How can a helical binder grip a sheet whose face mixes aromatic and aliphatic side chains with charged and polar ones? It must cover greasy surface without stranding groups that need a partner. The target here is an Actinomycetes protein annotated as polyketide cyclase/dehydrase and lipid transport, and the binder is a 63-residue minibinder. All structures and binding changes below are computed predictions, not observations.

Target: MSVHLQRSIDIQAPLGFVFEQSNQLDQWPQMIPEYLSVEVIRCEGHKVWFRLTNANEDSWVSWRMFAPPVLAYAERLDPMGPFEFNQITWTYAPTPGGMTIMTWDMFFSLKEEIRVQEQIWAERMAEHVEANQAHMKLWLEARAPVSWSPELLIRAEDHV

Starting binder: MKREEEIERLISRMTRRFAEFLGYFFEEGKKRGISREIIMEEKERMVKEFLKILERLREEARR

Each trial makes swaps in the parent, the best binder so far.

## Trial 1: Gly23 and Arg36

How does binding shift, if at all, with G23E/R36Q? It is predicted to fall sharply. In the parent, Gly23 on the first helix grazes the target's Gln87 and Phe107, while Arg36 on the second bonds to the target's Arg76 backbone and rests on Met80. The variant has no reliable pose. A charge beside Phe107 may be costly, but either swap could be responsible.

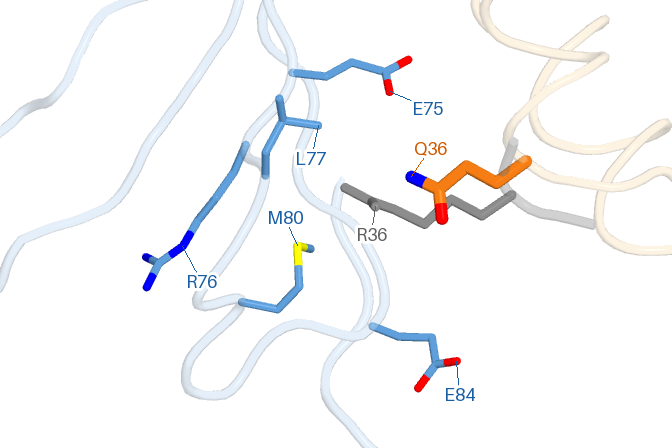
R36Q near target Arg76, Met80 and Glu84, with the old side chain gray, the new one orange and target residues blue. Each close-up shows one of several predicted models, with close polar atoms joined by dashes; only those that persist from model to model count as bonds in the text.

## Trial 2: Tyr24, Arg36 and Lys48

True or false: would Y24W/R36Y/K48M cost the binder some binding? True, and the predicted loss is large. The parent's Tyr24, Arg36 and Lys48 lie against the target's Phe107, Met80 and Met65, respectively. The variant cannot be placed with confidence, so contacts offer no explanation.

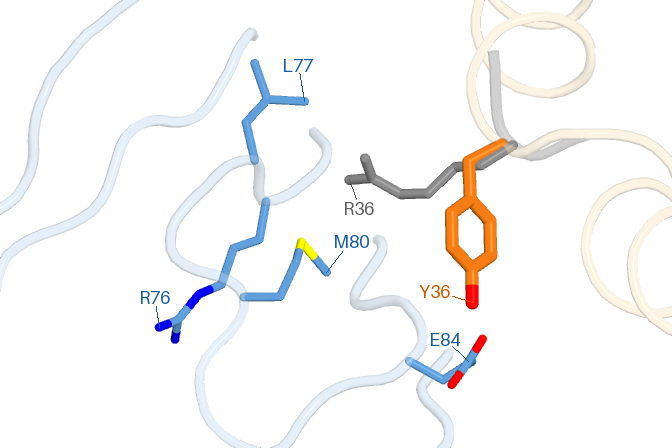
R36Y near target Arg76, Met80 and Glu84, with the variant overlaid on the parent's pose.

## Trial 3: Glu44

Does E44Q improve, impair or maintain binding? It likely impairs it. The binder's Glu44 forms a salt bridge with the target's Lys47. Glutamine hydrogen-bonds to that lysine, still touches Met65 and adds Trp63, but it is neutral, so the lost charge pairing probably explains the decline.

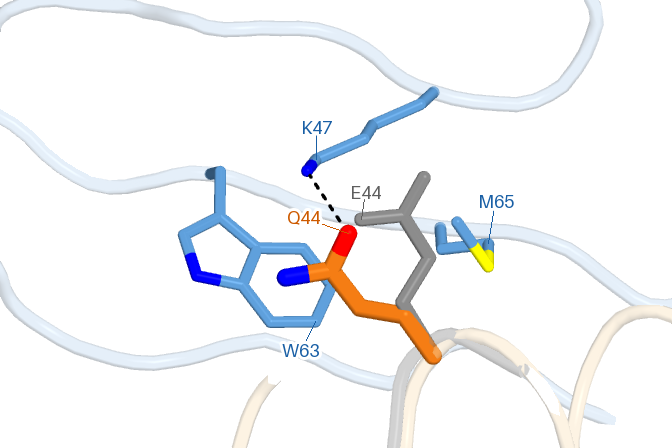
E44Q beside target Lys47, Trp63 and Met65.

## Trial 4: Phe26 and Arg58

Would F26W/R58Q make the binder better? Probably, yes, by prediction. Trp26 sits on the target's Phe85 as phenylalanine did, and its larger ring may cover more surface. Gln58 gives up arginine's hydrogen bond to the target's Pro68 backbone, and the binder's Phe50 gains contact with target Val70. Neither swap can be credited alone, and both carry forward.

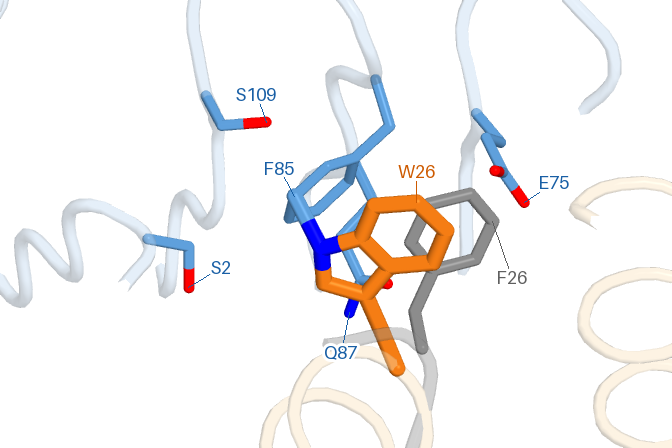
F26W near target Phe85, Gln87 and Ser109.

## Trial 5: Gly23

Does G23V retain, exceed or fall short of the parent's binding? It is predicted to exceed it. Where glycine hardly reached the target, valine nestles against Phe85 and Phe107, plausibly filling a hydrophobic gap. The pose shifts: the binder's Glu5 meets target Pro94, and its Glu8 and Ile11 meet Val70, while its Thr15, Phe18 and Ala19 each lose a contact. Val23 joins the parent.

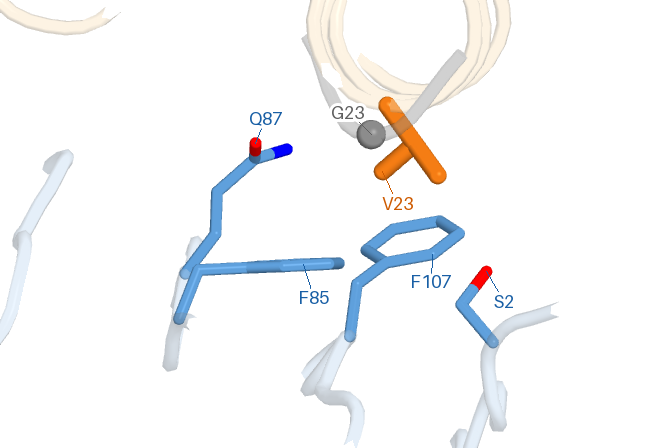
G23V near target Phe85 and Phe107, with the old binder overlaid on the new pose.

## Trial 6: Glu44 and Val47

Is E44Q/V47I likely to gain or lose affinity? It is expected to lose a great deal. Gln44 again reduces the salt bridge with target Lys47 to a hydrogen bond, and this time leaves Met65. The binder's Ile47 touches the target's Trp63, Met65 and Tyr73, just as valine did. Its extra carbon may crowd the site, though this swap is not tested alone.

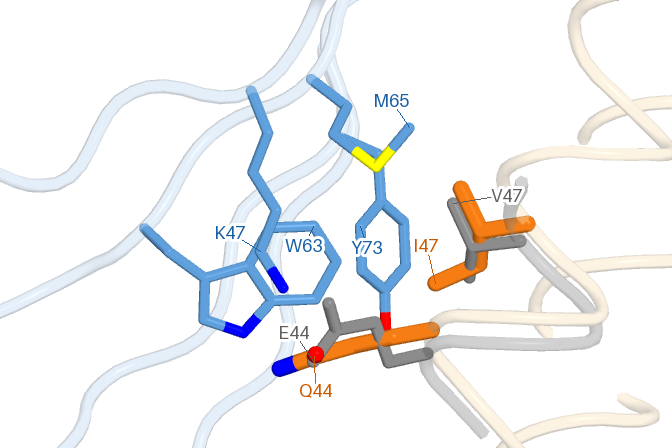
E44Q/V47I beside target Lys47, Trp63, Met65 and Tyr73.

## Trial 7: Leu22 and Arg36

Which way, if any, does L22F/R36K move binding? Downward, in the prediction. The binder's Leu22 rests on target Tyr73, whereas Phe22 meets Phe85. In this parent, Arg36 touches the target's Met80 and bonds to the Glu84 backbone; lysine trades both for packing and a salt bridge with Glu84. The pose shifts, perhaps to accommodate the ring, and the binder's Ile11 leaves target Val70.

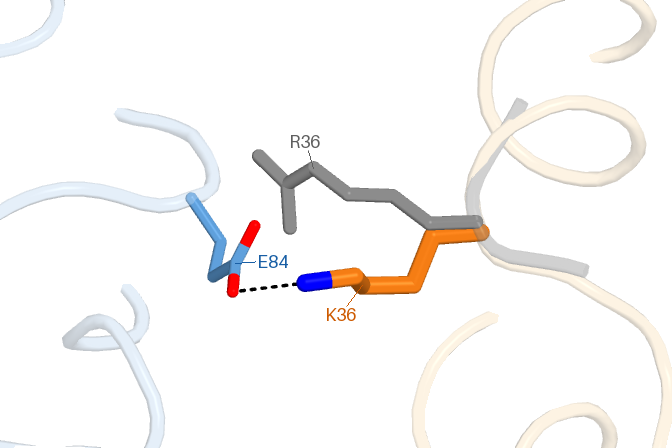
R36K beside target Glu84, with the old binder overlaid on the new pose.

## Trial 8: Ala19, Phe25 and Gln58

Is it true that A19P/F25V/Q58V would cost binding? No, binding is predicted to rise. Pro19 keeps alanine's backbone hydrogen bond to target Gln87 and its contact with Phe107, and adds Thr89. Binder position 25 has no lasting target contact before or after. Gln58, which in this parent bonds to the target's Pro68 backbone, becomes a valine lying against Pro69 and Val70.

Proline usually strains a helix, but added nonpolar contact at 19 and 58 may outweigh that. All three swaps carry forward, their individual shares unknown.

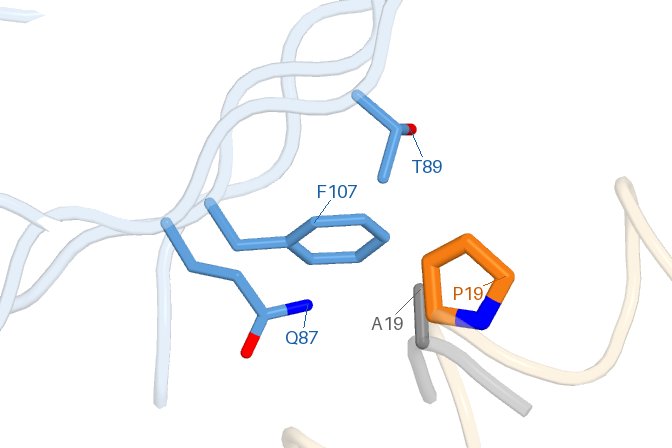
A19P near target Gln87, Thr89 and Phe107.

## Trial 9: Glu4 and Leu51

Would you expect E4R/L51V to improve, impair or maintain binding? It likely maintains it. Binder position 4 stays clear of the target with either charge. The shorter Val51 loses target Met65 but holds Phe66 and Ala67. The binder's Arg16 also picks up bonds to target Thr91 and Asp105, with no evident net benefit. The parent stays.

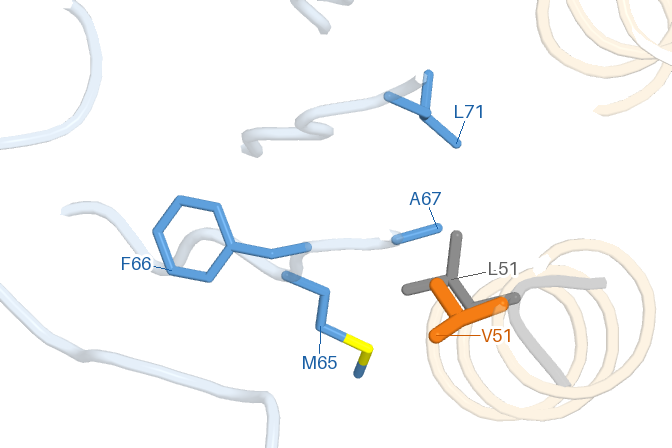
L51V near target Met65, Phe66 and Ala67.

## Trial 10: Arg36

Would R36K alone make a better binder? Probably not; predicted binding looks unchanged. Lysine keeps the hydrogen bond to the target's Glu84 backbone and loses Met80, which therefore seems dispensable. This casts suspicion on L22F in trial 7, although the parent there was different.

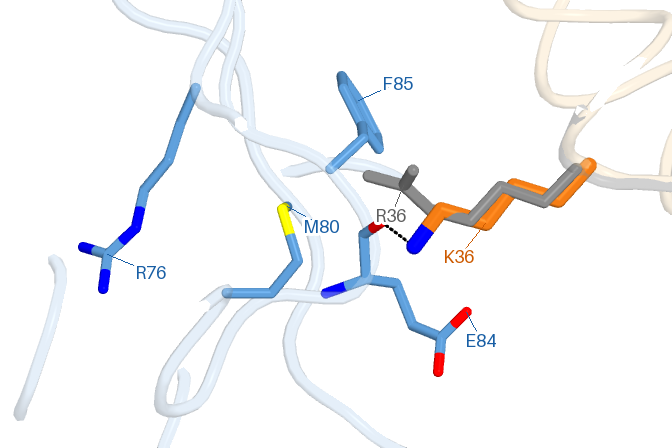
R36K near target Met80 and Glu84.

## Trial 11: Glu27, Phe50 and Val58

Does E27Q/F50K/V58L match, exceed or fall short of the parent? Its predicted binding falls short. The binder's Glu27 hydrogen-bonds to both the side chain and backbone of target Ser2, which glutamine only brushes. Lys50 loses phenylalanine's faint contact with target Leu71, and Leu58 keeps Val70 but loses Pro69. The binder's Ile11 also leaves target Val70. Any of these losses could contribute.

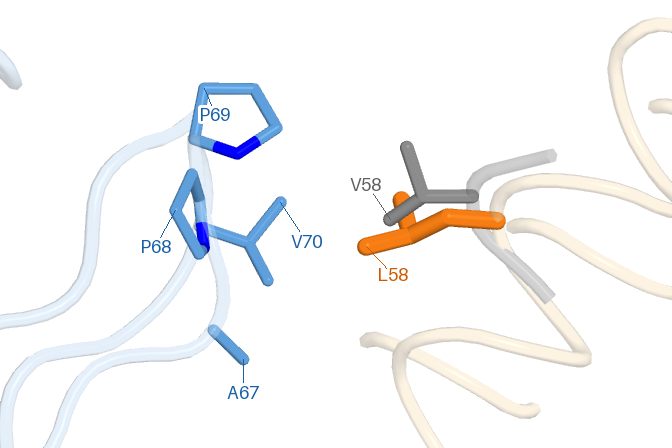
V58L near target Pro69 and Val70.

## Trial 12: Met40, Lys43 and Glu55

Should M40R/K43M/E55I gain or lose affinity? It is predicted to lose heavily. The binder's Lys43 pairs with target Glu75 and hydrogen-bonds to Gln87, and methionine can do neither. Arg40 forms its own salt bridge to Glu75, where Met40 only packed, and Ile55 reaches target Ala67, where glutamate was nearly out of contact. The binder's Pro19 also loses its bond to Gln87. Leaving that glutamine without both partners may cost more than the new contacts repay.

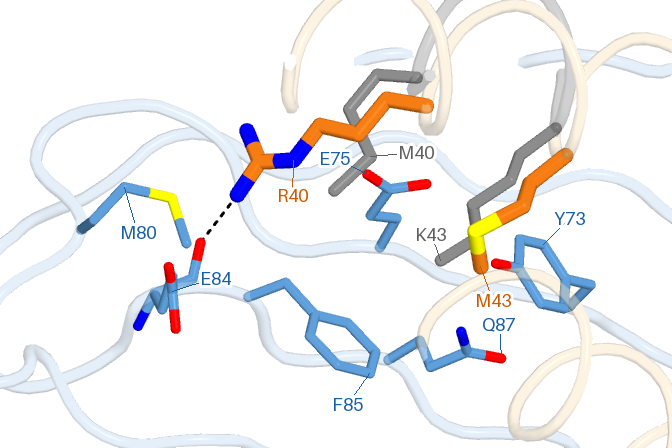
M40R/K43M near target Tyr73, Glu75 and Gln87.

## Trial 13: Lys2, Pro19 and Glu20

What shift in binding, if any, follows K2L/P19H/E20H? A steep drop is predicted. Binder position 2 remains away from the target, and both histidines keep their predecessors' contact with target Phe107. His19 gains a hydrogen bond to Thr89 but loses the backbone bond to Gln87, and the binder's Glu27 loses the target's Ser2 backbone. Two polar rings may fit poorly here.

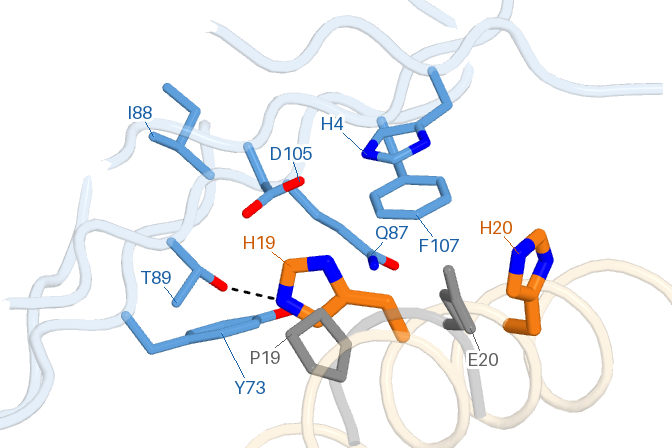
P19H/E20H near target Gln87, Thr89 and Phe107.

## Trial 14: Glu4

True or false: would E4R by itself cost binding? False; predicted binding is retained. Neither side chain makes steady contact with the target, which probably explains why reversing the charge matters so little.

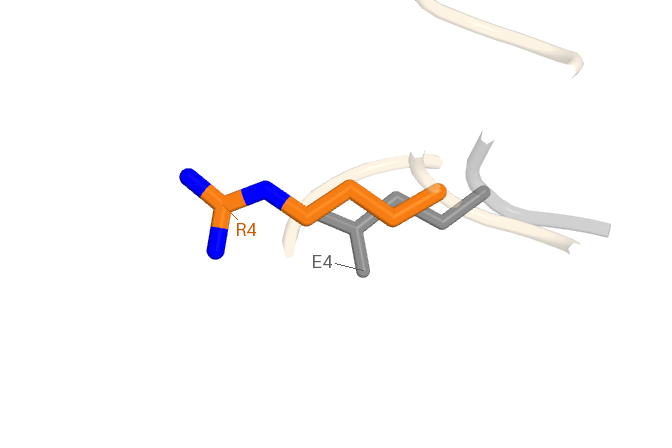
E4R, with no target residue near enough to draw.

## Trial 15: Leu51

Does L51V alone improve, impair or maintain binding? It likely maintains it. Valine again loses the target's Met65 while keeping Phe66 and Ala67, suggesting that leucine's extra reach adds little.

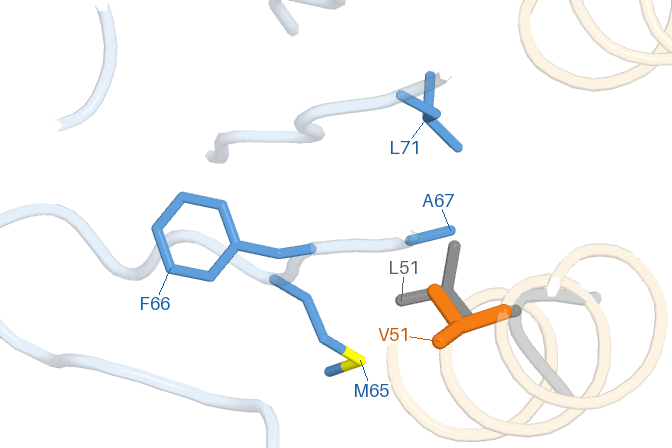
L51V beside target Met65, Phe66 and Ala67.

## Trial 16: Glu4, Leu51 and Arg56

Would E4R/L51V/R56E make the binder better? Probably not; the prediction is about level. Val51 keeps the target's Phe66 and Ala67 without Met65, and both charge reversals fall at binder positions with no stable target contact.

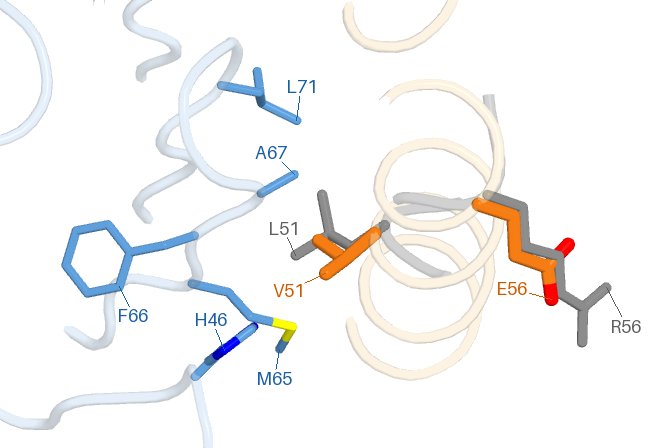
L51V/R56E, with target His46, Met65, Phe66 and Ala67 drawn.

## What the target wants

The best design is the trial 8 variant, carrying A19P/G23V/F25V/F26W/R58V relative to the start. Its interface is confidently modelled, and its predicted binding is far better.

Final binder: MKREEEIERLISRMTRRFPEFLVYVWEEGKKRGISREIIMEEKERMVKEFLKILERLVEEARR

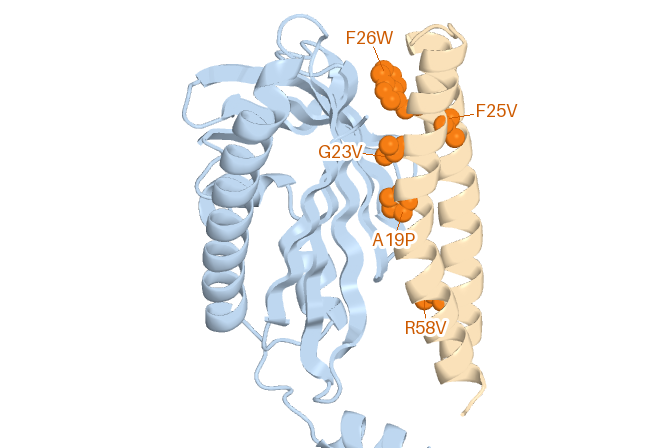
The final complex, with the target pale blue, the binder pale orange and side chains that differ from the start as orange spheres.

The predictions favor nonpolar cover for the target's Phe85 and Phe107. Valine at binder position 23 has the clearest support, while Trp26 and Pro19 come from combined swaps. Elsewhere, the binder's Leu22 and Val47 cover target Tyr73, and its Ile11 and Val58 cover Val70.

They also favor matched polar partners: binder Glu44 for target Lys47 and, less certainly, Lys43 for Glu75 and Gln87, and Glu27 for Ser2. Binder position 36 accepts arginine or lysine, 51 accepts leucine or valine, and 4 and 56 tolerate either charge.

Avoid neutralizing the binder's Glu44. On evidence from combined swaps only, also be wary of extra bulk at 22 or 47, a charge at 23, histidines at 19 and 20, and changes that strip the target's Gln87 of its hydrogen bonds.